Side-chain swaps in a nanobody against a bacterial DUF1579 protein

The starting design is a 119-residue nanobody that sits against its target, a bacterial DUF1579 domain-containing protein, mainly through its third binding loop, CDR3.

Target sequence: MPQFSATRDANTPNDGRADFDPLFGRWNVHHRRLQKRLEGDTNWDEFSGVSEMRPLMDGLGNVDDNLLELPSGTYRAVTLRTFDPATKLWSIWWIDGRNPSVIDVPVRGAFKDGVGIFASEDTFNGRPIIVHYIWSEITANTARWQQAFSPDDGKTWEFNWDMRFTRAD

Starting design: EVQLVESGGGLVQPGGSLTLSCAASGFTVGEANMAWYRQAPGKKRELVAGIDVKGRLYYMDSVKGRFTISRDNAKNSVYLQMNSLRAEDTAVYYCATFNKHAQDDTNVWGQGTLVTVSS

Co-folded model of the target and the binder:
Amino acid sequence: MPQFSATRDANTPNDGRADFDPLFGRWNVHHRRLQKRLEGDTNWDEFSGVSEMRPLMDGLGNVDDNLLELPSGTYRAVTLRTFDPATKLWSIWWIDGRNPSVIDVPVRGAFKDGVGIFASEDTFNGRPIIVHYIWSEITANTARWQQAFSPDDGKTWEFNWDMRFTRAD
Amino acid sequence: EVQLVESGGGLVQPGGSLTLSCAASGFTVGEANMAWYRQAPGKKRELVAGIDVKGRLYYMDSVKGRFTISRDNAKNSVYLQMNSLRAEDTAVYYCATFNKHAQDDTNVWGQGTLVTVSS
Repeated sequence: MPQFSATRDANTPNDGRADFDPLFGRWNVHHRRLQKRLEGDTNWDEFSGVSEMRPLMDGLGNVDDNLLELPSGTYRAVTLRTFDPATKLWSIWWIDGRNPSVIDVPVRGAFKDGVGIFASEDTFNGRPIIVHYIWSEITANTARWQQAFSPDDGKTWEFNWDMRFTRAD
Repeated sequence: EVQLVESGGGLVQPGGSLTLSCAASGFTVGEANMAWYRQAPGKKRELVAGIDVKGRLYYMDSVKGRFTISRDNAKNSVYLQMNSLRAEDTAVYYCATFNKHAQDDTNVWGQGTLVTVSS
């Protein structure tokens, strides 16, 4: 199936709004997800999934629809992303289909030199944390996404979810 | 050890009221996003009400106006006031944390308390 694209031309600003464009299309995803967070755990769930990313709002945003084949139960989730031309920042919301009415606080950030880092402050089971979403290793046919938590204001980091994308079709 | 212990479930007639309590230990409820979930026989567990660390409230549509979630930091407890109970509110009710950026399967869960609404 053909990949999705946003309309871009010579008059489109080069301000970061096209930085997710290489990720449009369909992907097979290999997941590694740490079972217990912020406890020094070394036990990971490994599972498969699929993802399909499409442009929205004439390329000022995008959405992906994900199937996660978690061993304890398969579920769907959506990521919504919007670009703010005034700040040149992306906002990213992960929406878990098991509780779709609960909308997370977005992570915010941008790409620099092919690596996207998007951050938010949040809490995990009563502990204040910083959350990072990290996009990296992006080519025409591969990509990587990671999640990391810091329980100590950015001094140390637990990488606790890793997604490795391979383009489908 | 992090624990959540629910209490206050029981048998009640339609139109009646119950207050569920959730006592937390091992963490401070005021620093966590807290929720009540329920699970009826043969159905998926569903979010009923939530209160986040900033005090923002969530309610499923069918309980809005009838149920109230609240938090008492001095007692390290969360409550669900259930008024105007209906037969479809019959379920096991669970207290839990909810983690917005983590996977839902990393929540802390209580063991549940049964609410039965029948005439």

Residues are numbered sequentially along each chain, without an antibody numbering scheme. Binder Thr97, Asn99, Thr106 and Val108 gather around target Asn125, while binder Ala102 rests on the neighbouring target Phe124. Binder Gln103 and Asp105 reach toward target Arg33. From the other loops, binder Glu31 and Val53 touch target Thr123. All structures and outcomes here are computed, and only experiments could confirm them.

Each design is compared with the running best, initially the starting design. Swaps carry forward only when a design takes that place.

Q: If we make K100T and Q103P in CDR3, do we lose predicted affinity?

A: No, the predicted gain is large, and this becomes the running best. Binder Thr100 keeps the lysine's contact with target Asp104 and adds a hydrogen bond to target Asp122. Binder Pro103 stays against target Arg33 but gives up the glutamine's contacts with target Trp161 and Arg37. The new bond may help, as may proline's stiffening of the loop, but neither swap can take sole credit.

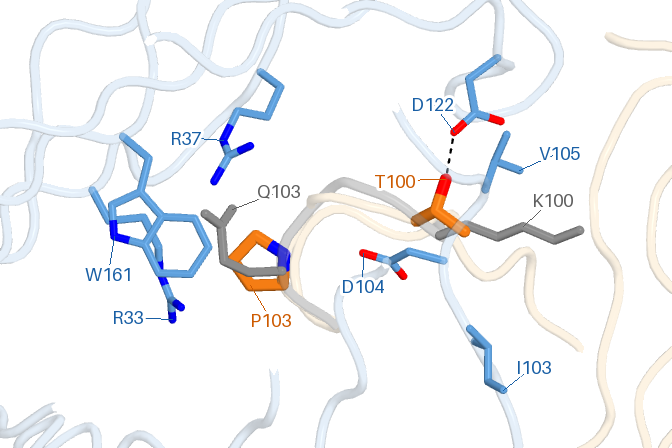
K100T and Q103P near target Arg33, Asp104 and Asp122, with old side chains gray, new ones orange and target residues blue. Throughout, dashed lines are the polar contacts of just the one model drawn; some don't hold up in repeat predictions, and the text doesn't count them.

Q: Could A102D give the binder a tighter modelled hold?

A: No, the predicted hold is far looser. Binder Ala102 lies against target Phe124, and with aspartate there the complex cannot be modelled reliably. A charged group probably pays too much to shed its water beside that aromatic ring, and may also lack room.

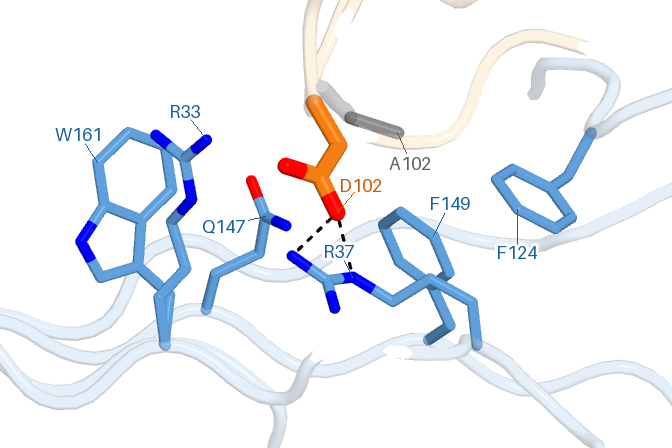
A102D with target Arg37, Phe124 and Phe149.

Q: Imagine the running best with only N99S changed. How would its computed affinity compare?

A: It is predicted to be far lower. Binder Asn99 leans on target Phe124 and hydrogen-bonds to both the backbone and side chain of target Asn125. The serine design finds no convincing placement. Serine is polar too, but probably too short to make both bonds.

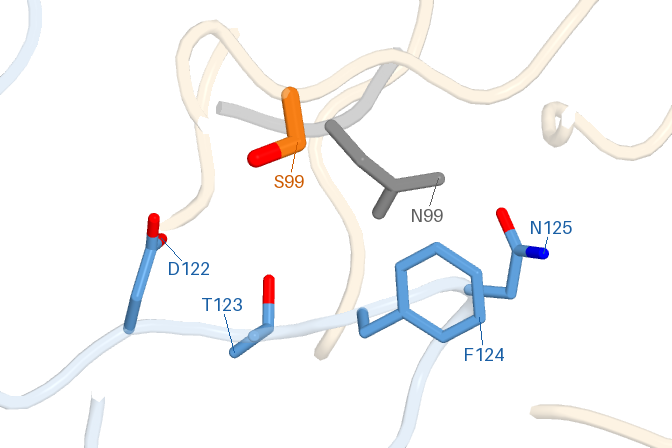
N99S beside target Phe124 and Asn125.

Q: Does A102V cost us predicted affinity?

A: Yes, computed affinity falls sharply, and the binder's position becomes uncertain. Valine is nonpolar, like the alanine that meets target Phe124, but carries two more methyl groups. Alongside the aspartate result, this suggests that space is limited here.

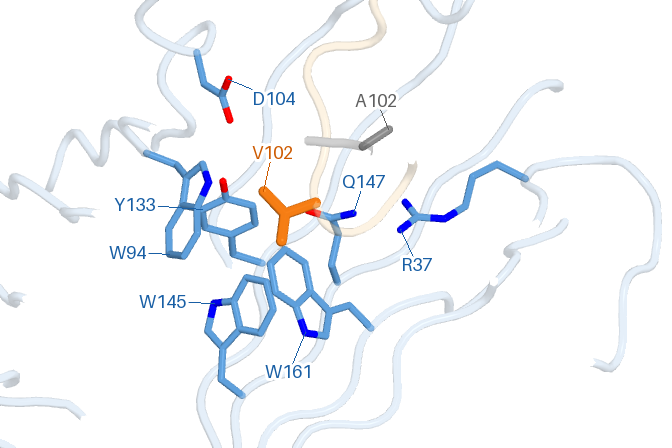
A102V laid onto the earlier design's pose, among target Trp94, Tyr133 and Trp161.

Q: Might T106I tighten the modelled grip?

A: No, a much weaker grip is predicted. Binder Thr106 touches target Phe124 and bonds through its backbone to target Asn125, whereas the isoleucine design has no dependable fit. Trading a hydroxyl for hydrocarbon may be unfavorable so near the charged target Arg37.

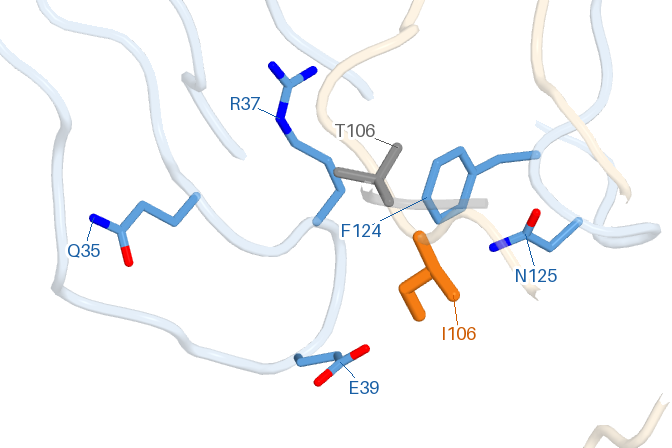
T106I laid onto the earlier design's pose, near target Arg37, Phe124 and Asn125.

Q: Suppose the only change is N99P. Where does computed affinity land?

A: Far below the running best in the prediction, with no trustworthy structure. Proline lacks the amide that can pair with target Asn125, and it also restricts the backbone. Either could explain the loss.

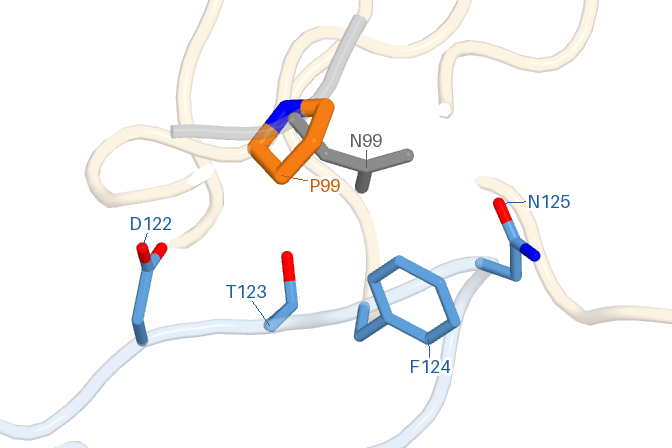
N99P with target residues Asp122 through Asn125.

Q: If we combine Y58F and A102P, is predicted affinity lost?

A: Yes, the expected loss is large. In CDR2, binder Tyr58 only grazes target Ser101, while phenylalanine settles against target Ser101 and Val102. Binder Pro102 meets target Trp94 and Trp161 in place of the alanine's partner, Phe124. The other results at position 102 make proline the likelier cause, though this pair cannot establish that.

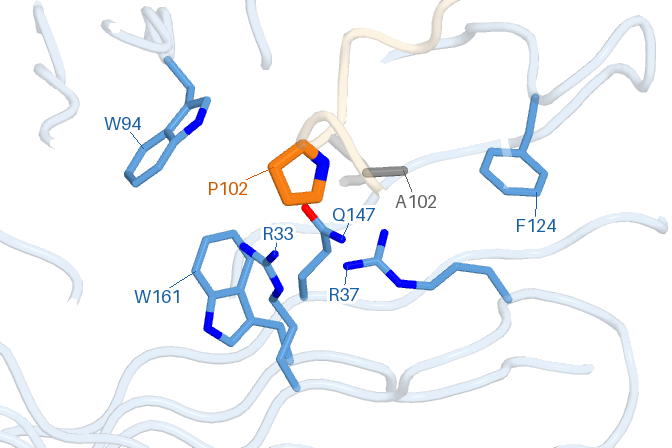
A102P with target Trp94, Phe124 and Trp161.

Q: Could N99D strengthen the modelled hold?

A: No, the computed hold is far weaker, and no clear binding arrangement emerges. Aspartate nearly matches asparagine in shape, but is charged and cannot donate a side-chain hydrogen bond. The site at target Asn125 therefore seems to need the amide's chemistry as well as its size.

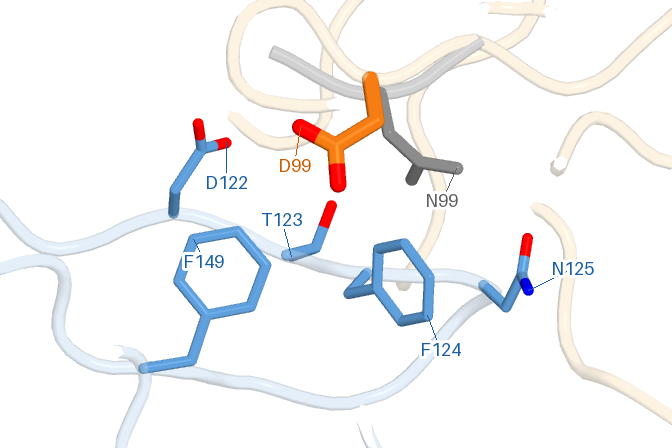
N99D near target Asp122, Phe124 and Asn125.

Q: Picture the running best with T106D alone. How does its predicted affinity compare?

A: Computed affinity is higher, making this the running best. Binder Asp106 keeps the threonine's contacts with target Phe124 and Asn125. It also lies against target Arg37, forming a salt bridge with its side chain and a hydrogen bond with its backbone. Nearby, binder Asp105 gains a backbone bond to target Lys36, while binder His101 loses one to target Arg37 and binder Pro103 leaves target Arg33. The charge pairing plausibly outweighs those losses.

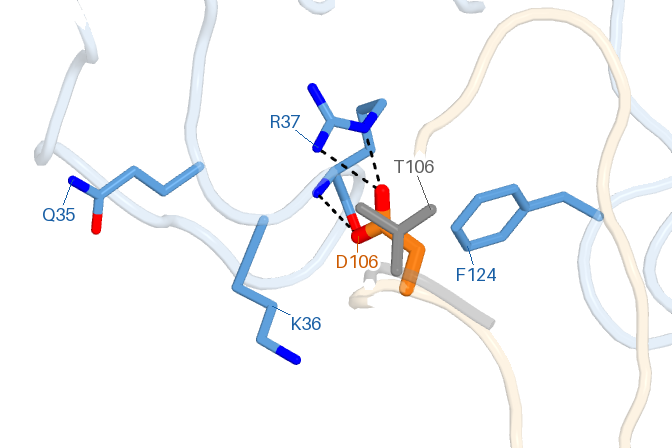
T106D beside target Lys36, Arg37 and Phe124.

Q: If we make D106E, does modelled affinity drop?

A: Yes, it is predicted to drop. Binder Glu106 preserves the aspartate's contacts, including the salt bridge, and also touches target Lys36. However, backbone bonds from binder Glu31 to target Thr123 and from binder Asp105 to target Lys36 disappear, although binder His101 gains a bond to target Asp122. Fitting the longer acid may shift the binder.

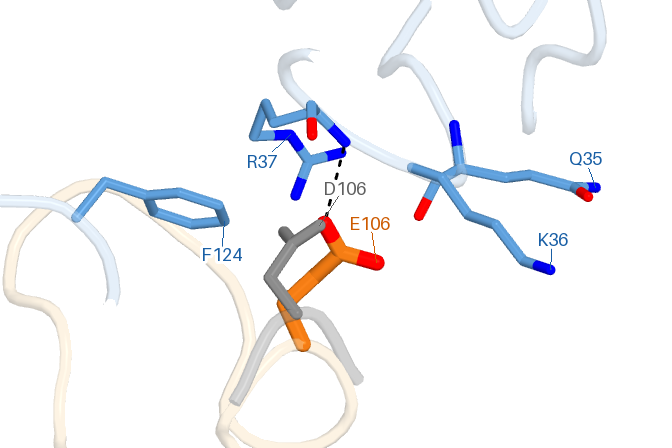
D106E beside target Lys36, Arg37 and Phe124.

Q: Can N99V give a firmer predicted hold?

A: No, the modelled hold is much looser, with no credible placement. Valine could in principle rest on target Phe124, but its side chain cannot hydrogen-bond to target Asn125. As with serine, proline and aspartate, losing the amide is the likely problem.

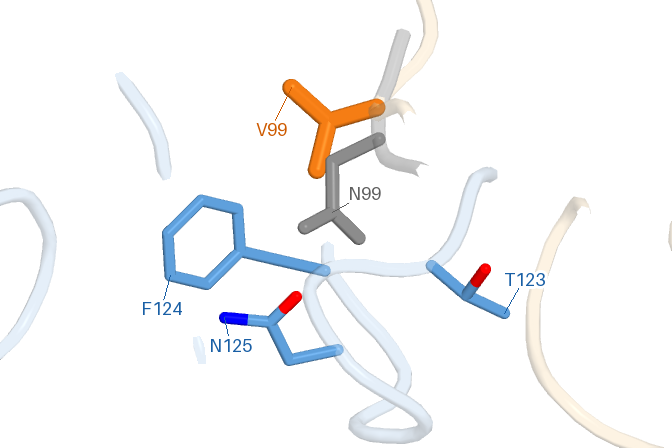
N99V with target Thr123, Phe124 and Asn125.

Q: Imagine changing only T97V. What happens to computed affinity?

A: It is predicted to fall steeply. Binder Thr97, at the base of CDR3, hydrogen-bonds to target Asn125, which the similarly shaped valine hardly reaches. Binder Asp105 and Asp106 also lose backbone-mediated bonds with target Lys36, Arg37 and Asn125. New contacts from binder Pro103 to target Arg33 and from binder Asp104 to target Asn99 do not compensate. The hydroxyl appears to help seat the loop.

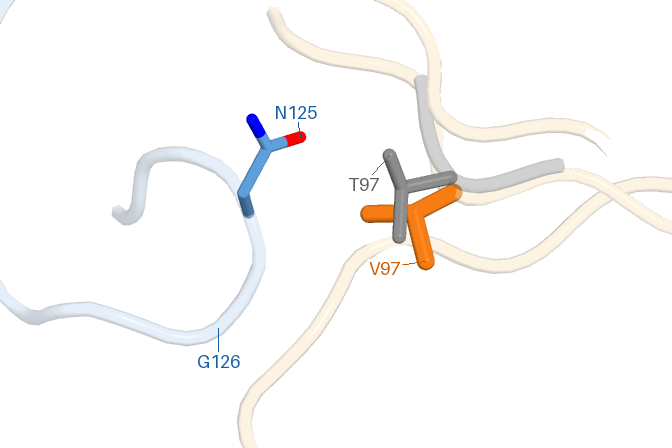
T97V next to target Asn125 and Gly126.

Q: Do V53L and T97E together reduce predicted affinity?

A: Yes, the computed reduction is large. Binder Val53 touches target Thr123 and binder Thr97 bonds to target Asn125, but the new complex is too uncertain to assign contacts. Both swaps add bulk, and glutamate replaces the hydroxyl with a charge, so either or both could be responsible.

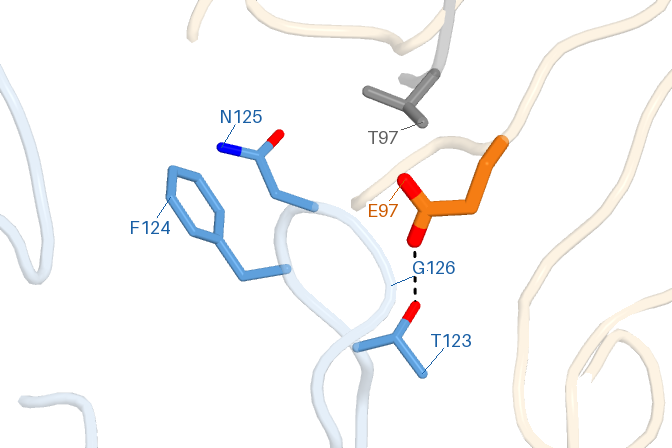
T97E with target residues Thr123 through Gly126.

Q: Could T100N give a tighter modelled hold?

A: Yes, a tighter hold is predicted, and this becomes the running best. Like threonine, binder Asn100 rests on target Asp104 and hydrogen-bonds to target Asp122. The amide may suit this acidic patch better, but the unchanged contacts do not explain the gain.

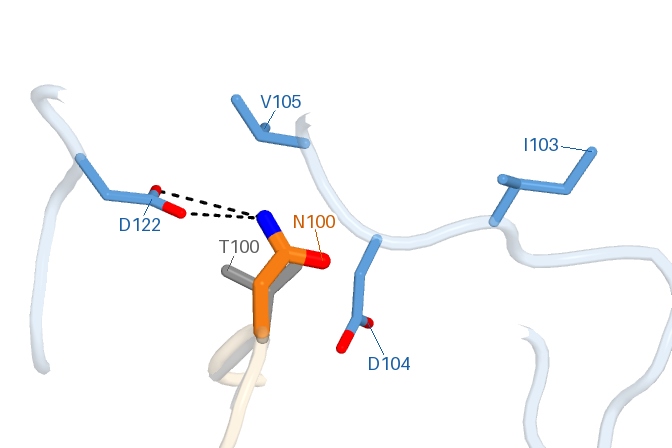
T100N near target Asp104, Val105 and Asp122.

Q: Consider a version differing only by D106Y. How would its expected affinity compare?

A: It is predicted to be lower. Binder Tyr106 still touches target Arg37, Phe124 and Asn125, and adds hydrogen bonds to target Arg33 and the backbone of target Leu34. Binder Asn100 and His101 gain contacts too, while binder Pro103 leaves target Arg37. The aspartate's salt bridge and its bond to that arginine's backbone are gone, and probably matter more than the additions.

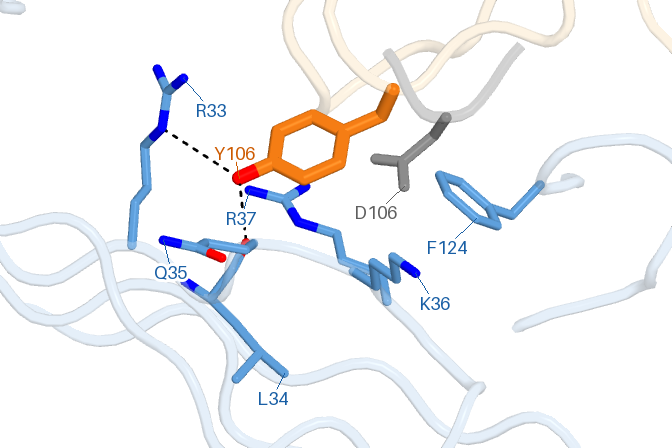
D106Y among target Arg33, Leu34, Arg37 and Phe124.

Q: If we make V108N, do we give up predicted affinity?

A: No, computed affinity stays about the same, and the running best keeps its valine. Either side chain lies against target Asn125, although binder Tyr58 loses contact with target Ser101 after the swap. Position 108 seems less particular about polarity.

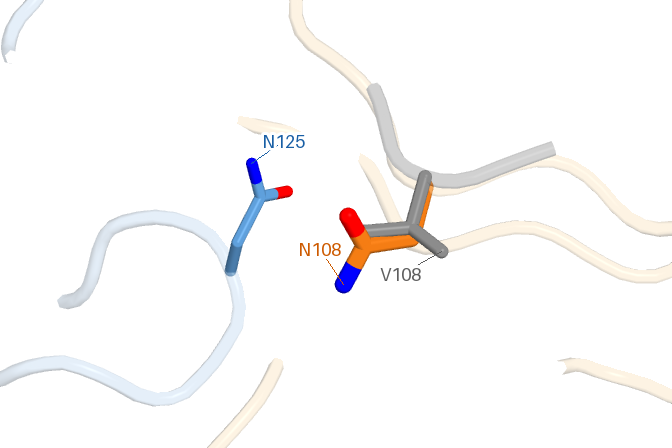
V108N beside target Asn125.

Q: Might R56L with T97S tighten the modelled hold?

A: No, the predicted hold loosens. Binder Arg56 in CDR2 hydrogen-bonds to the backbone of target Ile103, whereas leucine makes no lasting contact. Binder Ser97 keeps the bond to target Asn125 but loses threonine's packing. Added contacts from binder Leu47 to target Val102 and from binder Asn100 to target Val105 do not make up the difference, and either swap could be the cause.

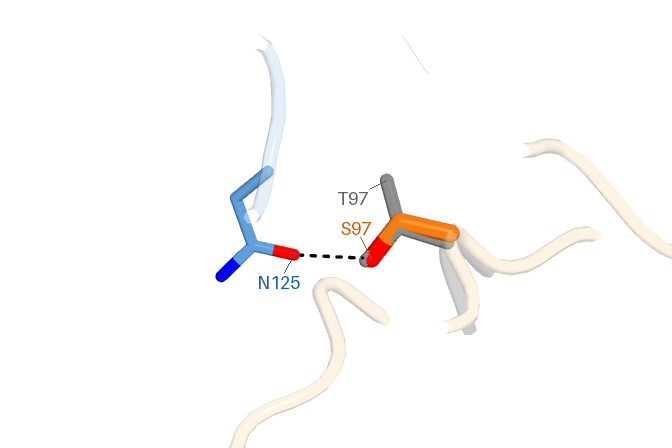
T97S beside target Asn125.

The best design overall differs from the start by K100N, Q103P and T106D. It is predicted to bind far better than the start, and its interface is modelled with confidence.

Final design: EVQLVESGGGLVQPGGSLTLSCAASGFTVGEANMAWYRQAPGKKRELVAGIDVKGRLYYMDSVKGRFTISRDNAKNSVYLQMNSLRAEDTAVYYCATFNNHAPDDDNVWGQGTLVTVSS

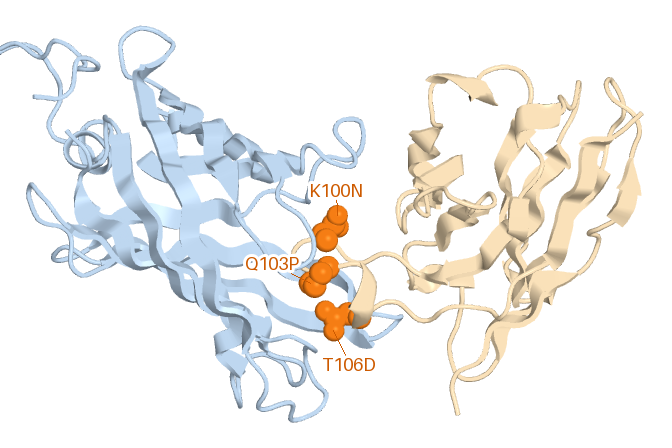
The whole final complex, with the target pale blue, the binder pale orange and the side chains changed by K100N, Q103P and T106D as orange spheres.

For this target, the predictions favor a CDR3 fitted closely around target Phe124 and Asn125, with threonine's hydroxyl at binder position 97 and asparagine's amide at 99. They favor a short acid at binder 106 to pair with target Arg37, and a neutral hydrogen-bonding side chain at binder 100, preferably asparagine, facing target Asp104 and Asp122. Binder 102 does best as a small alanine, while 108 accepts valine or asparagine. Binder Pro103 and Arg56 belong to the favored design, though neither is tested alone.

The predictions argue against replacing binder Asn99, enlarging Ala102, removing the hydroxyl of Thr97, or putting a longer or hydrophobic side chain at 106. At these positions, even a close chemical relative can lower computed affinity.